Scientist: How does a small helical protein grip a site where hydrophobic side chains lie right beside acidic ones? The target is a putative restriction endonuclease domain-containing protein from Pseudomonadota, and the binder has 63 residues.

Target: MTALRKVTYLSEQEYLASELIAEVRHEYIDGQIYAMAGAGENHNRISLNIGFHLRAAARGGHCGVFLSDMKLKIAWQKAYYYPDVMLVCNRQDEGEYFKQLPCLIAEVLSPSTNKVDRREKLWAYQKIPSLRYYLLVSANRENVEYFVRNSQDEWQSALLEVDETLTVECENYQAVLSLSNIYEDVVFDD

Starting binder: GKPFNDLSDEEKQEFLAWMKEYNPPLYERLMRRVAKQPGGSYDNPDIQVVLSVMLSIYRRLHQ

In silico complex, binder last:
């Protein structure tokens, strides 16, 4: 009798358990895993700057700010991601190893940061009912594209201008982001 | 079913051999993590979660 082939579909339970002992983090989409590349200094500084300003505004309140070690679960897609920054203002979102109901997601983009198509993430994230803000932040130059869900559940996008501020409003929460505070202490080549 | 720590040595060896064939990369990572524990113990909570999940799969496939 021939030995059975190794399983090619990884269950969500298997994935979550394996990530506890993983040497690198993996994104997961419906049975398949995708290793994440490491990030450089600018990526780290930018993520920290965004997290810092969001966290400062969360002091004494109910919102949590999470960096790239916290998973985002998208249940209908059977997917798990590691956004660079998440803001979660839903008290019911109590998962120790993943969140499901962020108000804001920020992704810091470099050529090597993610193996999953950006279009796929944009499409999936826009279906998260709690999500109000999705930021695409360049690690290579001062450039932030943001998507905001309005009161009619419509998504609008824009580039953050030099003299502009983005007011992040979630349940009983307000923070202000600008290019200058996102890119503080970040030095680009050239 | 019984937790991994309550299995006999023979049962543990049989399960781990199956795991090595079923998901070799996970098995190798698990054994590296165990080797870093004091005395090569399986008692680490993360290791126990992996063992619990994989035992559940093992039992379902061998009903």
């Amino acid at each position: 009798m021939t030995a059975l082939r190794k399983v090619t579909y990884l269950s969500e339970q298997e994935y979550l358990a394996s990530e506890l002992i993983a040497e690198v983090r993996h994104e997961y989409i419906d049975g398949q895993i995708y290793a994440m590349a490491g990030a450089g200094e600018n990526h780290n500084r930018i993520s920290l700057n965004i997290g810092f300003h969001l966290r400062a505004a969360a002091r004494g309140g109910h919102c949590g700010v999470f960096l790239s070690d916290m998973k985002l679960k998208i249940a209908w897609q059977k997917a798990y991601y590691y956004p660079d920054v998440m803001l979660v203002c839903n008290r019911q979102d109590e998962g120790e190893y993943f969140k499901q109901l962020p108000c804001l997601i920020a992704e810091v983009l470099s050529p090597s940061t993610n193996k999953v198509d950006r279009r796929e993430k944009l499409w999936a994230y826009q279906k998260i009912p709690s999500l109000r803000y999705y930021l695409l932040v360049s690690a290579n130059r001062e450039n932030v594209e943001y998507f905001v869900r309005n009161s009619q559940d419509e998504w609008q996008s824009a580039l953050l201008e030099v003299d502009e501020t983005l007011t992040v409003e979630c349940e009983n929460y307000q923070a202000v982001l600008s290019l200058s505070n996102i890119y503080e202490d970040v030095v680009f080549d050239d | 079913g019984k937790p991994f720590n309550d299995l006999s040595d023979e049962e543990k060896q049989e399960f781990l051999a199956w795991m090595k064939e079923y998901n070799p990369p996970l098995y190798e990572r698990l054994m590296r993590r165990v080797a870093k524990q004091p005395g090569g113990s399986y008692d680490n909570p993360d290791i126990q979660v992996v063992l619990s999940v994989m035992l559940s799969i093992y039992r379902r496939l061998h009903q």

Colleague: It has to cover the greasy parts without stranding the charges. All the structures and outcomes here are computed predictions, with no assay behind them.

Scientist: The first trial is L26R. Leu26, in the binder's second helix, rests on target Ser18 and Ile21. What is the impact on binding strength?

Colleague: Predicted binding strength decreases, and the variant has no reliable placement. A charged group probably suits the surface around Ile21 less well than leucine does.

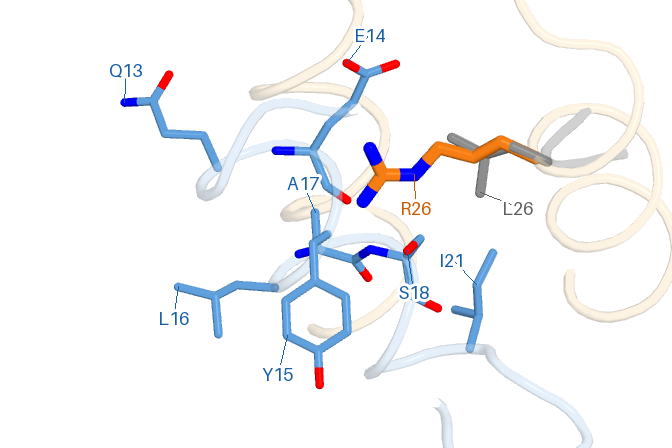
L26R laid onto the earlier pose near target Ser18 and Ile21, with the old side chain gray, the new one orange and target residues blue. Dashes in these pictures mark polar contacts in a single prediction; only those that persist from model to model count as bonds in the text.

Scientist: Imagine Y22W with V53N. Tyr22, in the binder's first helix, lies against target Val7, and Val53, in the third, against Gln13 and Ala17. How would affinity compare?

Colleague: Lower than the start, by prediction, with an uncertain pose. Asparagine may be too polar to cover Ala17, but this trial cannot separate the replacements.

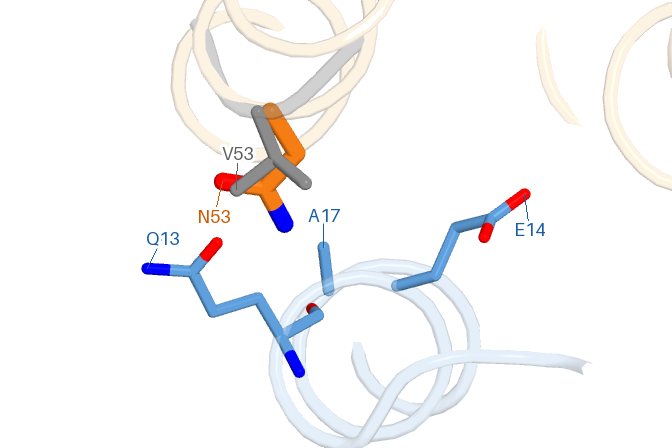
V53N laid onto the earlier pose, beside target Gln13, Glu14 and Ala17.

Scientist: What is expected of D46M with M54L? In the third helix, Asp46 leans on target Leu20 and Met54 grazes Glu14.

Colleague: Probably diminished binding, with no dependable pose. Methionine looks a natural partner for Leu20, so the contacts don't explain this, and either replacement could be responsible.

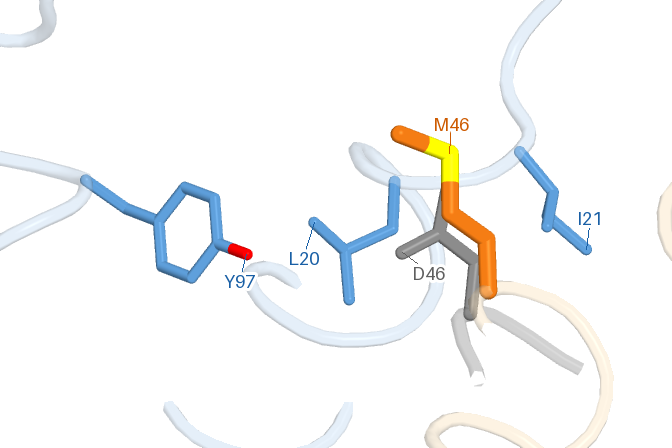
D46M with target Leu20, Ile21 and Tyr97.

Scientist: Binder Glu21, in the first helix, only brushes target Lys6. What does E21D do to affinity?

Colleague: Nothing meaningful; predicted affinity holds steady. The shorter aspartate makes no lasting contact, suggesting that the glutamate contributes little. The starting design remains the current lead.

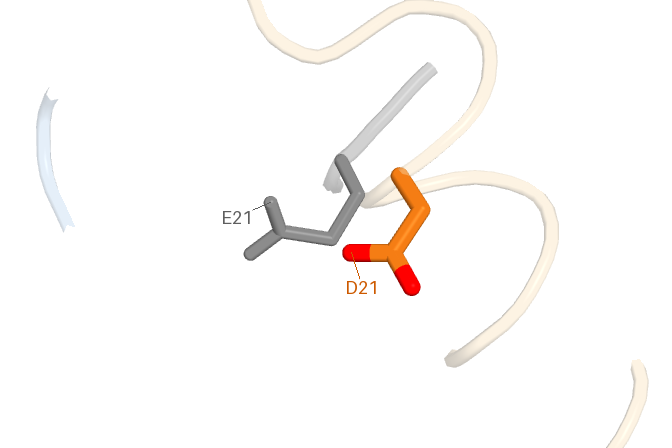
E21D, with no target residue near enough to be drawn.

Scientist: How would you categorise E21Q, which removes the charge from that same glutamate near Lys6?

Colleague: Affinity-neutral in the model, so it is not kept. Gln21 skims target Ala3, and binder Val53 picks up Glu14. The charge here seems dispensable.

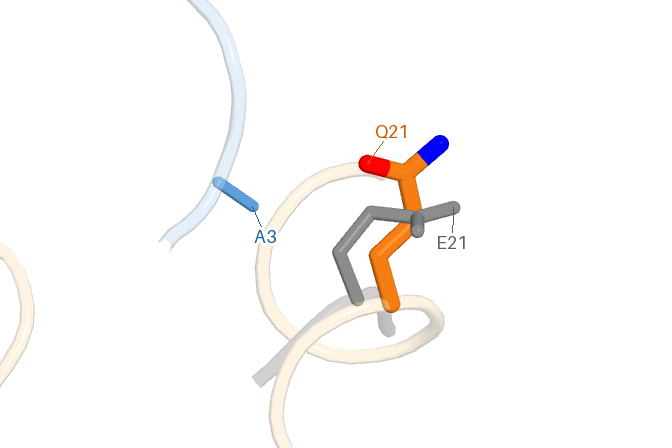
E21Q with target Ala3.

Scientist: Y22E replaces the ring that lies on target Val7. What happens to binding strength?

Colleague: It is predicted to decrease, and the pose is unsettled. Glutamate gives up the aromatic surface and may also be repelled by target Glu14.

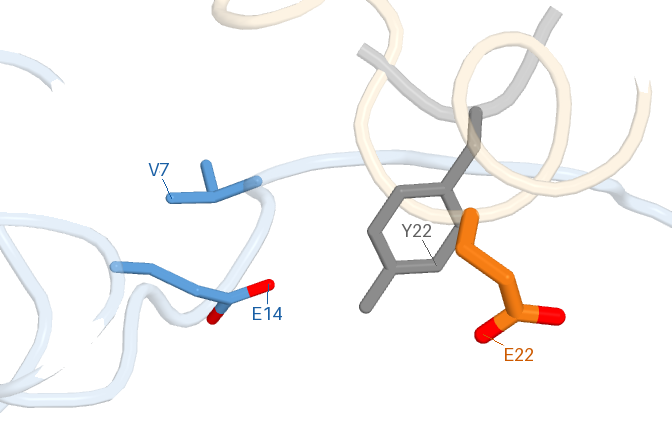
Y22E with target Val7 and Glu14.

Scientist: Suppose we take Y22K with N23S. Besides Tyr22 on Val7, that changes binder Asn23, a loop residue lightly touching target Leu10 and Glu14. How does affinity compare?

Colleague: The modelled affinity is lower, without a trustworthy pose. A positive charge may be no substitute for the ring either, though the serine could share the blame.

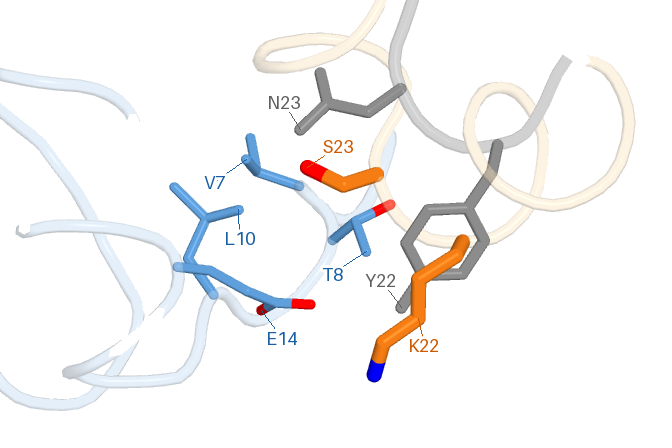
Y22K and N23S with target Val7, Thr8, Leu10 and Glu14.

Scientist: What do you expect from Y22F with L30V? Tyr22 meets target Val7, and Leu30, in the second helix, meets target Ile21.

Colleague: Binding is probably diminished, and the placement is unclear. Phenylalanine lacks the hydroxyl and valine has less reach toward Ile21; either loss might matter.

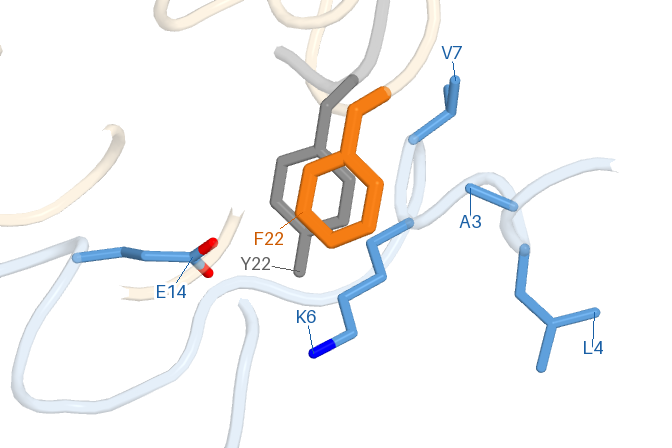
Y22F with target residues including Val7 and Glu14.

Scientist: What does Y22W alone do to affinity, again replacing the tyrosine on Val7?

Colleague: It raises predicted affinity, and this becomes the current lead. Trp22 lies against target Arg5, makes a backbone hydrogen bond with it, and hydrogen-bonds to Glu14. Binder Asn23 now bonds to Glu14 too. Indole's broad face and NH donor probably suit this mixed surface. That also points to V53N as the liability in the earlier pair.

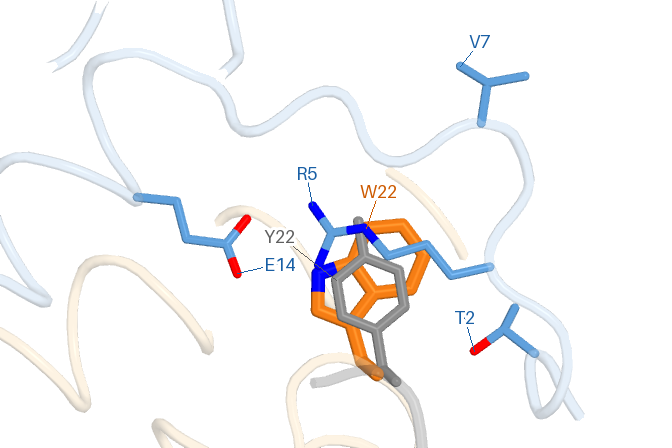
Y22W with target Thr2, Arg5, Val7 and Glu14.

Scientist: Categorise L26E with R29H. In the current lead's second helix, Leu26 covers target Ser18 and Ile21, while Arg29 lies along Glu23.

Colleague: Strongly affinity-reducing in the prediction, with no credible pose. The pair brings an acid to a hydrophobic patch and withdraws a positive charge from beside Glu23. Their shares are unknown, but the result fits the earlier hint that position 26 dislikes charge.

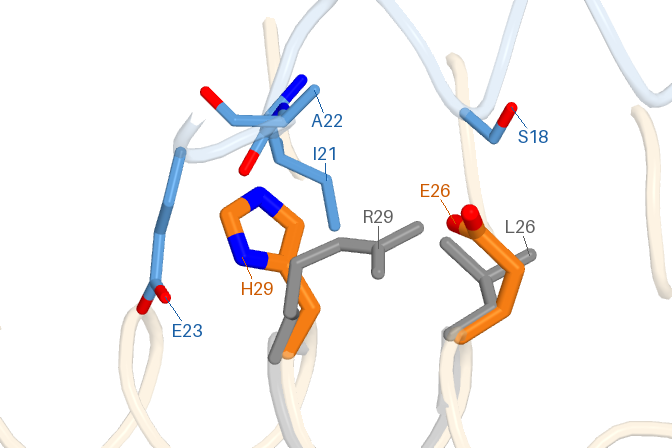
L26E and R29H laid onto the earlier pose, near target Ser18, Ile21, Ala22 and Glu23.

Scientist: In the current lead, binder Glu21 has no consistent target contact. How does E21P affect binding strength?

Colleague: Computed binding strength falls sharply, and the pose is undetermined. Since aspartate and glutamine are tolerated, I suspect the backbone. Proline lacks the amide hydrogen a helix uses, and could distort the turn carrying Trp22.

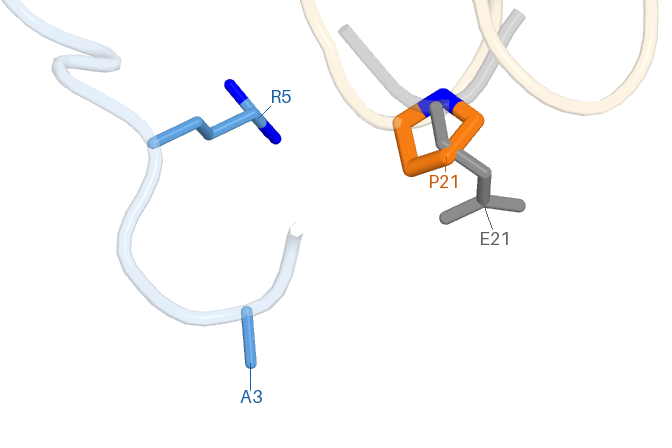
E21P with target Ala3 and Arg5.

Scientist: Imagine the current lead with R29M and I57R. Arg29 lies along target Glu23, and Ile57, in the third helix, rests on Glu14. How would it compare?

Colleague: Predicted affinity is much higher, and both replacements are carried forward. Met29 settles on target Ile21 and Ala22. Arg57 keeps the packing on Glu14, forms a salt bridge with it, and hydrogen-bonds to the backbone of Tyr9.

The pose also shifts. Binder Trp22 leaves Arg5 for Thr8 and Leu10, Asn23 loses its bond to Glu14, and Arg33 bonds to the backbone of target Leu20. Each new side chain plausibly matches its surroundings better, one hydrophobic and one acidic, but neither can be credited alone.

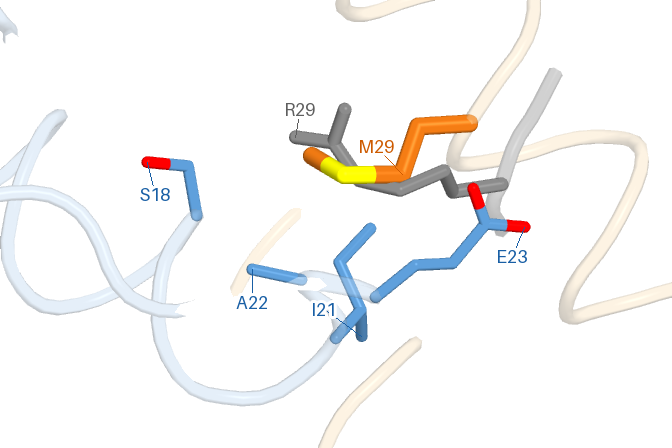
R29M with target Ser18, Ile21, Ala22 and Glu23.

Scientist: What is the expected outcome of P24D with V50F? Pro24, at the start of the second helix, has no regular target contact. Val50, in the third, sits on target Ala17 and Ile21.

Colleague: Probably improved binding, and this is now the current lead. Phe50 spans Ala17, Ser18 and Ile21, while Asp24 just reaches target Arg5. Binder Leu26 gains Leu10, and Met29 gains Ser18. The larger ring may fill the interface more fully, though the aspartate could help too, as it often does at a helix start.

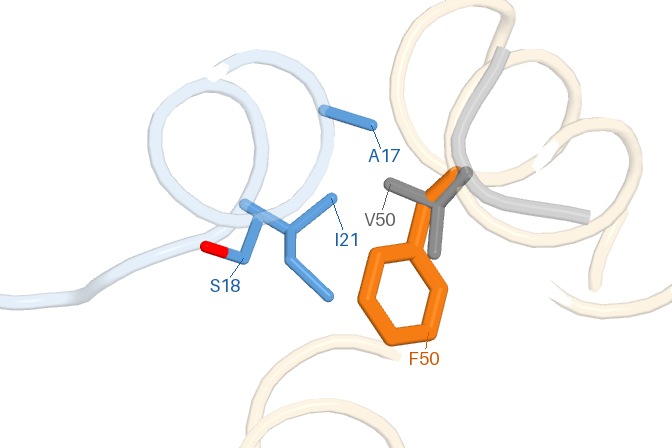
V50F with target Ala17, Ser18 and Ile21.

Scientist: What do K20R and I47L together do to affinity? Lys20, in the first helix, grazes target Arg5, and Ile47, in the third, grazes Ile21.

Colleague: Predicted affinity is about the same, so neither is kept. Arg20 finds no steady partner, while Leu47 packs against Ile21. Added contact evidently need not bring a gain.

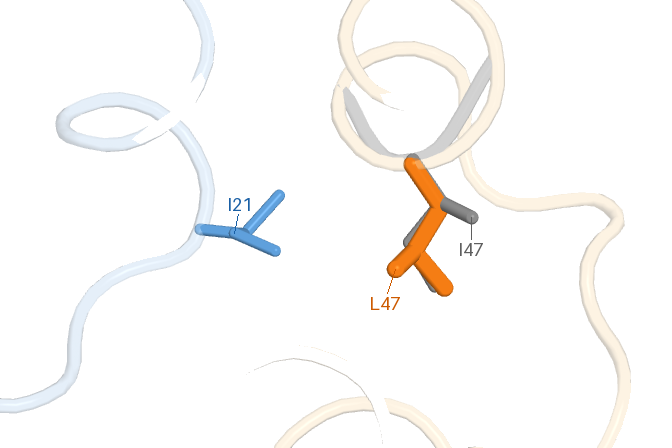
I47L with target Ile21.

Scientist: And how would you class I47V, shortening that same side chain at the edge of target Ile21?

Colleague: As affinity-neutral in the model, leaving the current lead unchanged. Valine touches Ile21 just as lightly, so the position looks peripheral.

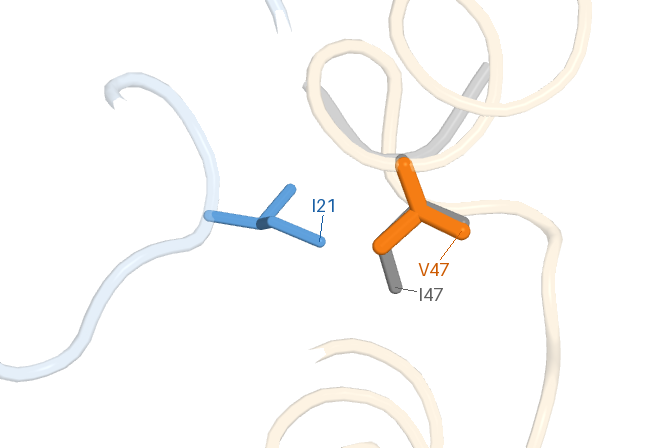
I47V with target Ile21.

Scientist: Which design comes out best overall?

Colleague: The one carrying Y22W, P24D, R29M, V50F and I57R. It is predicted to bind far better than the start, with a confidently modelled interface.

Final binder: GKPFNDLSDEEKQEFLAWMKEWNDPLYEMLMRRVAKQPGGSYDNPDIQVFLSVMLSRYRRLHQ

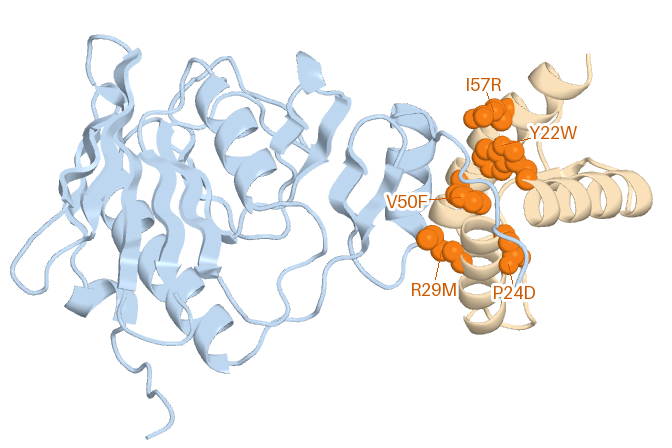
The final complex, with the target pale blue, the binder pale orange and the side chains that differ from the start as orange spheres.

Scientist: So what does this target want from a binder?

Colleague: The predictions favor hydrophobic cover over the target's helical patch at Ala17, Leu20 and Ile21. Binder Met29, Leu30, Val49, Phe50 and Val53 supply it, while Trp22 and Leu26 cover target Leu10. Tryptophan is the best of the residues tried at position 22.

Around that patch, they favor long, positively charged side chains. Binder Arg57 and Arg60 pair with target Glu14, Arg32 and Lys36 pair with Glu23, and Arg33 and Arg57 hydrogen-bond to the target's backbone. Several of these positions are never varied alone, so their importance is inferred.

The predictions argue against charge at binder position 26, glutamate at 22, proline at 21 and probably asparagine at 53. Conservative replacements at the fringe, at positions 20, 21 and 47, are expected to change little.